# Reading a nanobody interface on a DinB family protein

The target is a DinB family protein from a Chloroflexota bacterium, possibly a single domain of it: MYPLPVTAAPTAAALDERLTRLAEAREALLDALEGLDQARFVRRPPDPAAEGDRRWSIREVLWHVADSDRCWRGWIEGALRGEGVTRFHGVRRPAHLNTLPQLIESLEEQRAATLALLGGLDEDADLTTRRPTPSHDRSVLEALDHLTSHDREHAEQIAALAALPPGEER

The starting binder is a nanobody (VHH): QVQLQESGGGLVQAGGSLRLSCAASGNISSFIIRGWYRQAPGKEREFVAGIIRSATKYADSVKGRFTISRDNAKNTVYLQMNSLKPEDTAVYYCAAGYTYLIPKYWGQGTQVTVSS

In silico complex, binder last:
């Protein structure tokens, strides 16, 4: 007769690790914003042939990050109910959200909601079953890994945009 | 709106122990990163310890001596401080937020004084 395990579920430790990585990635993103003035915040890269997210100002990047957080949080809620979706529906930046402090507030609001969801999960929450996403199937843990990478990639993008010399913006 | 209140500070001899408490009220559920910081007179505020759920992080100067923990039912975070040294003398602040190094909310602070 083998004794029953008395240790905590491994997925709880895995969630804690992901939450730590997510916080560190957000710090990198916020660090990239330090010292920006409004002009640098709204200018676009100079290359008129750039496409997609390469055309974005830092303001557009921050809205995208906030809106992505909202979309992935919705996906996570569904995945915990056994659902998946293959398409996200982004929301345009509201016309009144224009300044760096306002966009930071938007980031904080969306991330706070995501962390509240994750911080309230039971030990038996299903964090490992893969479900459809817009790209490939992911578990909740893998979606958090994606959000972590997403913040770090956009932190690098923001740093590059902030470093553009004066007079190169459009 | 979040309010944080520290307690448990005081005067202690070197080598002694103290336990700080930080009670939270308000809509704290979204600020799952809780931490302790300290500021000695004339110095910058510095990170001491932080916690997400059960994952912990410590400043090098306190590793092995200090332990952060939490009681979610009471919305309270603790800092157990052992083997205290005079250089641990500071006002200790608890904090809550979304990152370890950039907290959103701060308590008013509690004094810890370690005499030689």
């Amino acid at each position: 007769m083998y004794p029953l395990p008395v240790t905590a579920a491994p997925t709880a430790a895995a969630l804690d690790e992901r939450l730590t990585r997510l916080a560190e990635a957000r710090e990198a993103l916020l660090d990239a914003l330090e010292g920006l003035d409004q002009a640098r915040f709204v200018r676009r890269p100079p290359d008129p042939a750039a496409e997609g997210d390469r055309r974005w100002s830092i303001r557009e990047v921050l809205w995208h990050v906030a809106d992505s957080d909202r979309c992935w949080r919705g996906w996570i809620e569904g995945a915990l109910r056994g659902e998946g979706v293959t398409r996200f529906h982004g929301v345009r930046r509201p016309a009144h959200l224009n300044t760096l402090p306002q966009l930071i507030e938007s980031l904080e609001e969306q991330r706070a909601a995501t962390l509240a969801l994750l911080g309230g999960l039971d030990e038996d929450a299903d964090l490992t079953t893969r479900r459809p996403t817009p790209s490939h199937d992911r578990s909740v843990l893998e979606a958090l890994d994606h959000l972590t990478s997403h913040d770090r990639e956009h932190a690098e993008q923001i740093a590059a945009l902030a470093a553009l010399p004066p007079g190169e913006e459009r | 709106q979040v309010q944080l209140q520290e307690s448990g500070g005081g005067l202690v001899q070197a080598g002694g122990s103290l336990r700080l408490s930080c009670a939270a009220s308000g809509n704290i559920s979204s600020f799952i990163i809780r931490g302790w910081y300290r500021q000695a007179p004339g110095k910058e505020r510095e990170f001491v310890a932080g916690i997400i759920r059960s994952a912990t992080k410590y400043a090098d100067s306190v590793k092995g001596r200090f332990t952060i923990s939490r009681d979610n039912a009471k919305n309270t975070v603790y800092l157990q401080m052992n083997s205290l040294k005079p250089e641990d003398t500071a006002v200790y602040y608890c904090a809550a937020g979304y990152t370890y190094l950039i907290p959103k909310y701060w308590g008013q602070g509690t004094q810890v004084t370690v005499s030689s």

The site lies on two helical stretches of the target. One presents Leu15, Asp16, Leu19, Thr20, Ala23, Glu24, Arg26, Glu27 and Leu30, and the other Glu108, Arg111, Ala112, Leu115, Ala116 and Gly119. The nanobody's CDR2 loop meets the first, CDR1 meets the second, and CDR3 reaches both. Nanobody residues are numbered sequentially, not by an antibody scheme.

Nothing here is measured in a lab: every structure and every effect is a computed prediction. Each design adds one mutation to the working design, the best so far, and is compared with it.

## CDR3 and CDR1 against the helices

What happens when threonine 99 changes to lysine? The mutation is expected to hurt badly. In CDR3, Thr99 rests against the target's Arg26 and Glu27, whereas the lysine design has no reliable predicted placement. A long, positive side chain may be hard to fit beside Arg26, even with an acid nearby. Threonine stays.

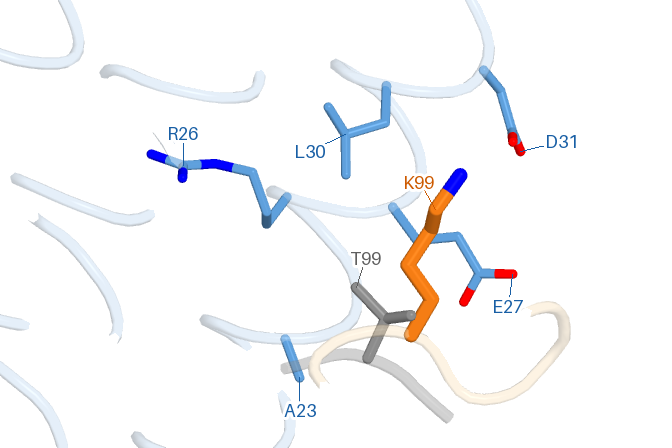
Threonine 99 to lysine near the target's Ala23, Arg26, Glu27, Leu30 and Asp31, with the old side chain gray, the new one orange and target residues blue. In every panel, a dashed line is a polar contact in that particular model; a bond that most other predictions lack is treated as absent in the text.

How does isoleucine 33 to asparagine fare? It is computed to be strongly unfavorable. Ile33, in CDR1, only grazes the target's Ala23, and with asparagine the binder's position becomes uncertain. So faint a contact hardly explains the loss, although the nonpolar side chain might support the neighboring loops. The working design keeps isoleucine.

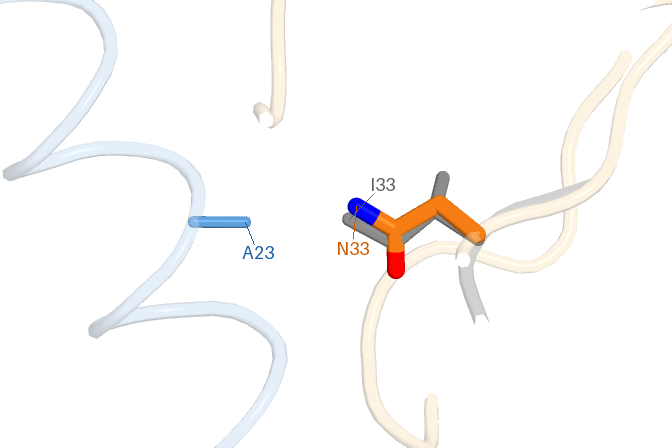
Isoleucine 33 to asparagine beside the target's Ala23, with the variant overlaid on the earlier pose.

What about serine 30 to glycine, also in CDR1? This is expected to help, and it enters the working design. Ser30 leans on the target's Ala112, while Gly30 lightly brushes Leu115, Ala116 and Gly119. No strong contact replaces the old one, so the gain may come from backbone freedom, or from letting the loop settle against a helix face of mostly small residues.

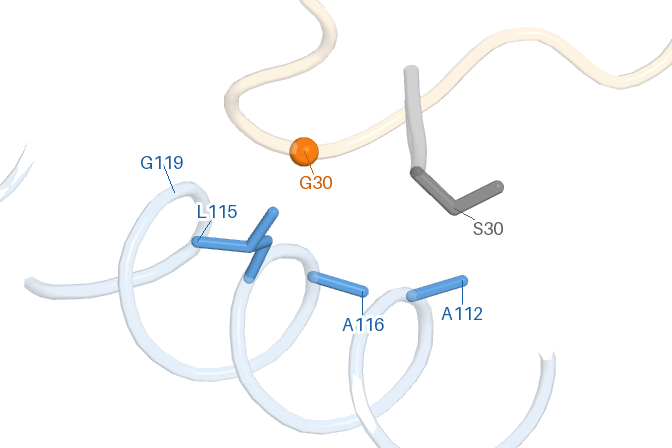
Serine 30 to glycine opposite the target's Ala112, Leu115, Ala116 and Gly119.

## Around Asp16, Leu19 and Ala23

What does serine 54 to tryptophan do in CDR2? The change is computed to be highly unfavorable and is dropped. Ser54, hydrogen-bonded to the target's Asp16 at the start, makes only glancing contact with it in the working design. Tryptophan gets no better hold, the binder shifts, and its Ala55 loses contact with Asp16. The large ring seems to displace the loop without offering anything in return.

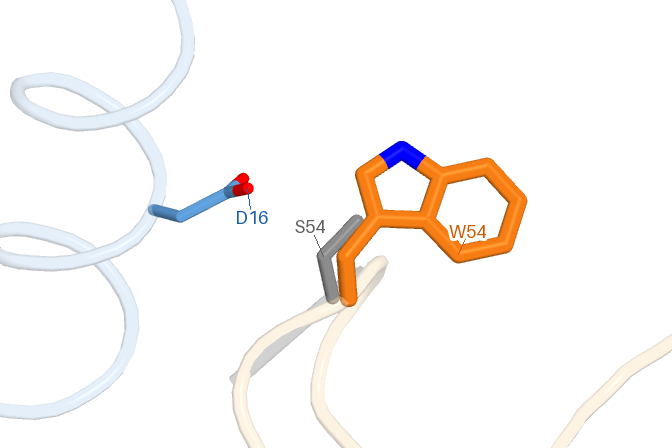
Serine 54 to tryptophan next to the target's Asp16.

And tyrosine 100 to phenylalanine in CDR3? The result is computed to be favorable, so Phe100 is carried forward. Both rings lie against the target's Ala23, and both residues hydrogen-bond to Glu27 through the backbone. These unchanged contacts do not explain the gain. One possibility is that a ring without a hydroxyl is easier to bury against alanine's methyl group.

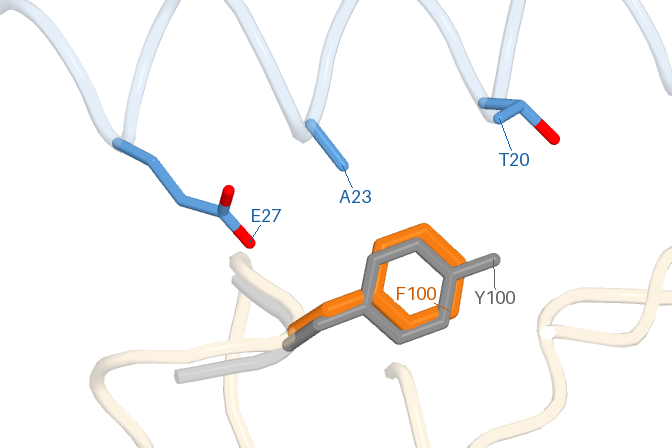
Tyrosine 100 to phenylalanine with the target's Thr20, Ala23 and Glu27.

How does the interface respond to isoleucine 52 to tyrosine? This mutation is expected to hurt severely. Ile52 gives CDR2 a nonpolar contact with the target's Leu19, and the tyrosine design yields no trustworthy arrangement of the two proteins. A broad, rigid ring probably cannot use the space that suits a branched aliphatic side chain. Isoleucine remains.

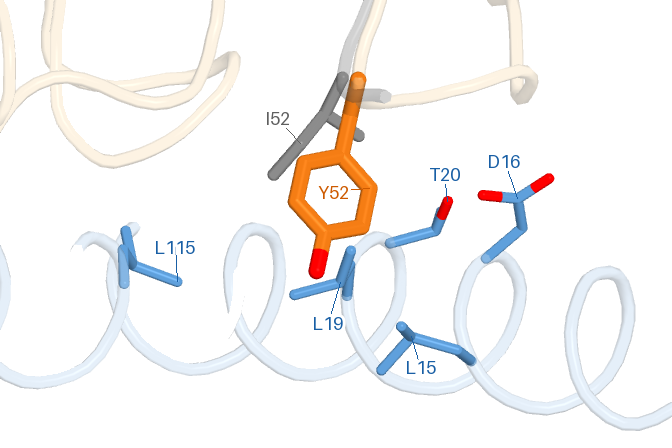
Isoleucine 52 to tyrosine, overlaid on the earlier pose, among the target's Leu15, Asp16, Leu19, Thr20 and Leu115.

## Along CDR3 and beside Leu19

What follows from tyrosine 98 to arginine? The effect is computed to be very unfavorable, and the mutation is set aside. Tyr98 lies across the target's Glu108, Ala112 and Leu115. Arginine keeps those contacts, reaches Arg111 and forms a salt bridge with Glu108, but the binder's Lys104 loses its own bridge to that glutamate. One ion pair simply replaces another, and the added positive charge may sit poorly near Arg111 and the nonpolar Leu115.

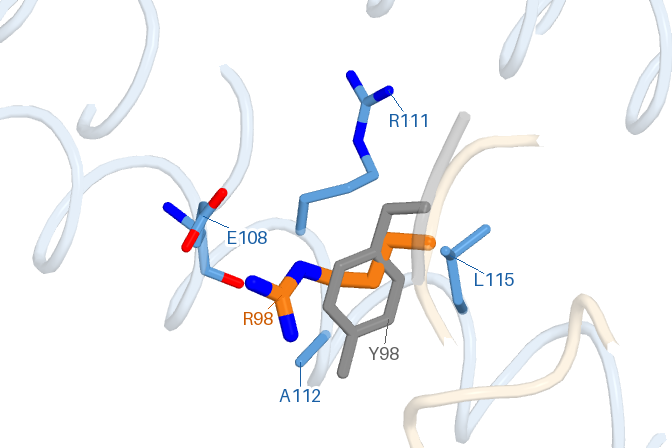
Tyrosine 98 to arginine facing the target's Glu108, Arg111, Ala112 and Leu115.

How does threonine 99 to isoleucine compare with the working design? It is expected to hurt a great deal, so threonine is retained. Close packing on the target's Arg26 and Glu27 gives way to faint contact with those residues and Leu30. A salt bridge between the binder's Lys57 and the target's Glu24 also disappears. Taken with the lysine result, this suggests a snug position that suits a small polar residue.

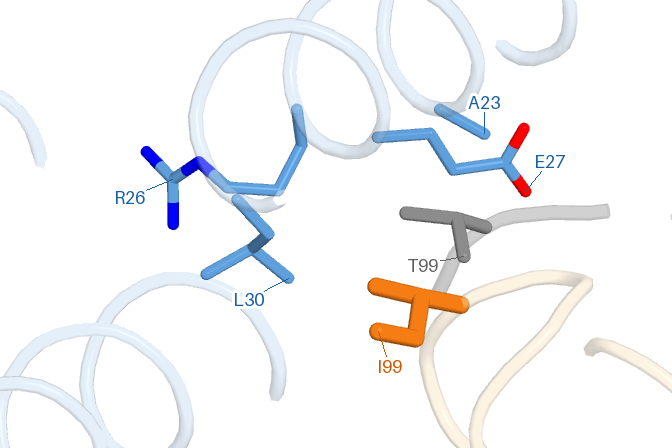
Threonine 99 to isoleucine near the target's Ala23, Arg26, Glu27 and Leu30.

What about isoleucine 52 to valine? The swap is computed to be unfavorable, though less so than tyrosine, and it is not kept. Valine still meets the target's Leu19, but with one carbon fewer it probably fills the space less completely. With both a larger and a smaller residue falling short, isoleucine's size and shape appear well matched to this spot.

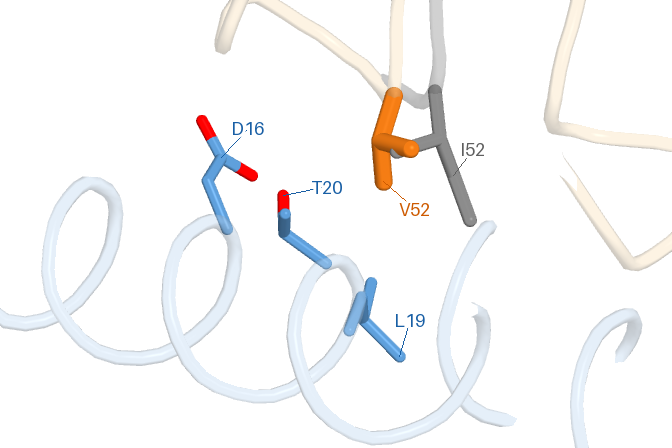
Isoleucine 52 to valine beside the target's Asp16, Leu19 and Thr20.

What is the effect of phenylalanine 100 to isoleucine? It is expected to hurt considerably, and the ring stays. The backbone hydrogen bond to the target's Glu27 survives, but the packing on Ala23 is lost. Elsewhere, the binder's Ile52 picks up Thr20 and its Ile102 picks up Glu27, without making up the difference. Being nonpolar seems insufficient here, where a flat ring can cover the small alanine.

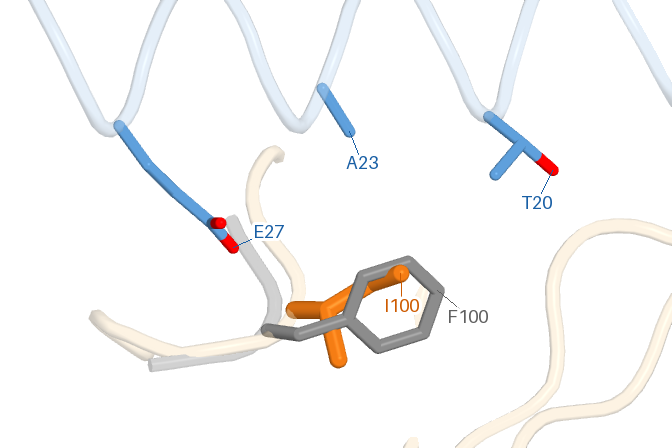
Phenylalanine 100 to isoleucine with the target's Thr20, Ala23 and Glu27.

Where does leucine 101 to arginine lead? It is computed to be about neutral, so the working design keeps leucine. Both residues rest on the target's Glu27 and hydrogen-bond to it through the backbone. Arginine adds salt bridges to Glu27 and Asp31, and the binder's Tyr98 gains a hydrogen bond to Glu108. These extras may only repay the cost of stripping water from charged groups and restraining a flexible side chain.

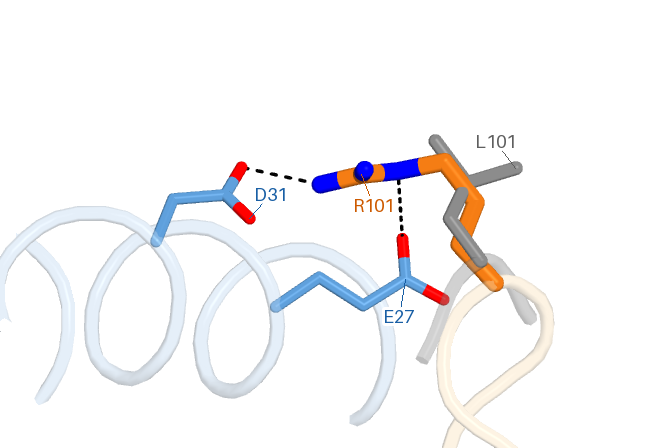
Leucine 101 to arginine near the target's Glu27 and Asp31.

## The helix face around Ala112

What happens with glycine 30 to arginine? This design is computed to be sharply unfavorable, and glycine stays. Where Gly30 skims the target's Leu115, Ala116 and Gly119, arginine just grazes Ala112 and Ala116 and forms no salt bridge. Since glycine also outdoes serine, this position probably rewards minimal bulk or a flexible backbone.

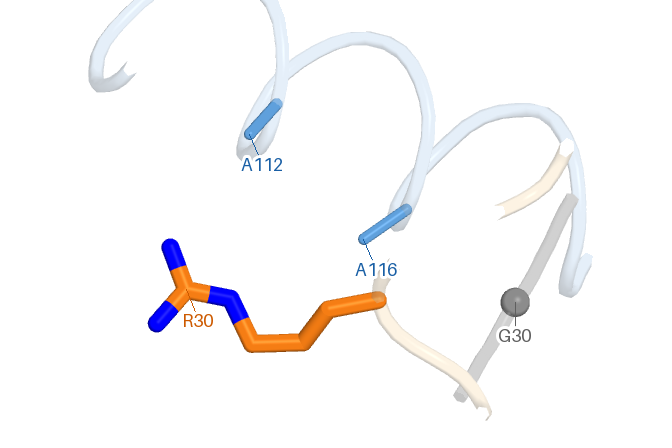
Glycine 30 to arginine beside the target's Ala112 and Ala116, with the earlier binder overlaid on the new pose.

And tyrosine 98 to valine? The mutation is expected to help, and Val98 joins the working design. It keeps tyrosine's contacts with the target's Ala112 and Leu115, gives up Glu108 and meets Arg111 instead. The binder's Lys104 stays paired with Glu108, unlike in the arginine design. A compact nonpolar residue seems to fit this patch while leaving the glutamate to its existing partner.

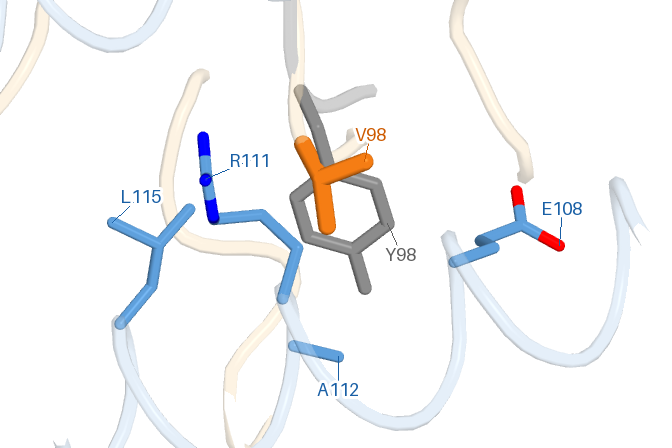
Tyrosine 98 to valine facing the target's Glu108, Arg111, Ala112 and Leu115.

## Near Glu27 and Asp16

How does phenylalanine 100 to lysine turn out? It is expected to hurt substantially and is discarded. Phe100 now covers the target's Thr20 as well as Ala23. Lysine loses both, keeps the backbone hydrogen bond to Glu27, and adds packing and a salt bridge there. The binder's Ser54 gains a hydrogen bond to Asp16, while its Lys57 loses the bridge to Glu24. As with isoleucine, the missing ring is the likely cost.

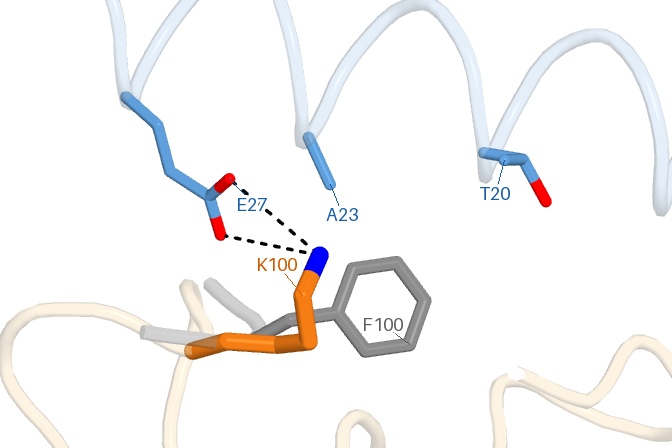
Phenylalanine 100 to lysine with the target's Thr20, Ala23 and Glu27.

What comes of serine 54 to glycine? The outcome is computed to be strongly unfavorable, so serine is kept. Ser54 has only marginal contact with the target's Asp16, yet the glycine design has no dependable predicted placement. That contact alone cannot explain the result. Given the tryptophan design, serine may be small enough to fit while holding CDR2 in shape better than glycine does.

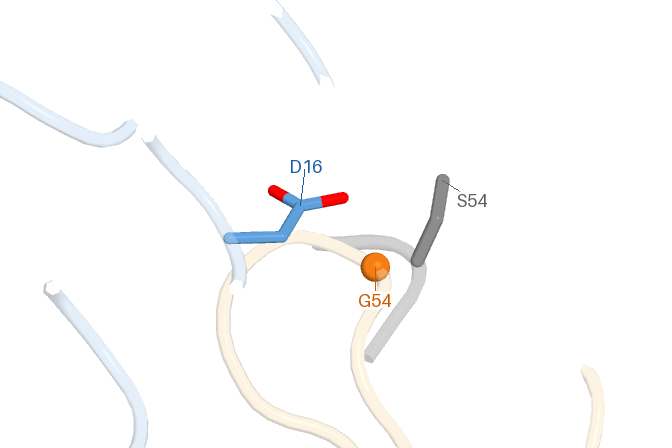
Serine 54 to glycine near the target's Asp16, with the variant overlaid on the earlier pose.

## The whole interface

The best design combines serine 30 to glycine, tyrosine 100 to phenylalanine and tyrosine 98 to valine. It is computed to be far more favorable than the start, with a confidently predicted interface.

Its sequence is: QVQLQESGGGLVQAGGSLRLSCAASGNISGFIIRGWYRQAPGKEREFVAGIIRSATKYADSVKGRFTISRDNAKNTVYLQMNSLKPEDTAVYYCAAGVTFLIPKYWGQGTQVTVSS

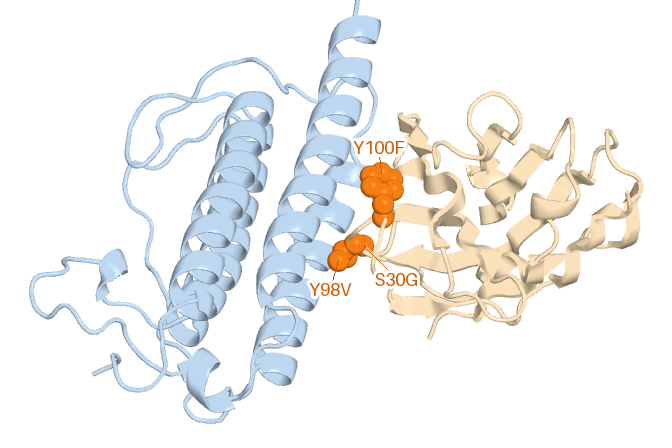
The final complex, with the target pale blue, the binder pale orange and the side chains that differ from the start shown as orange spheres.

What does this target want from a binder? The predictions favor closely fitted nonpolar contacts: a phenylalanine ring at binder position 100 over the target's Thr20 and Ala23, isoleucine at 52 against Leu19, and a compact valine at 98 beside Ala112 and Leu115. They also favor glycine at 30, serine at 54, threonine at 99 and isoleucine at 33. Position 101 accepts leucine or arginine, with its backbone joining that of 100 in bonding to Glu27.

Other modelled contacts involve binder residues that are never varied. Phe31, Ile32, Ala55 and Ile102 rest on the target's Ala112, Leu115, Asp16 and Leu30, respectively, while Arg53, Lys57 and Lys104 pair with its Asp16, Glu24 and Glu108.

The predictions argue against extra bulk at 30, 52, 54 and 99, against trimming 52 or 54, and against losing the ring at 100. They also discourage adding positive charge just because the target has acids nearby: new salt bridges bring no computed gain at 101 and accompany large losses at 98 and 100.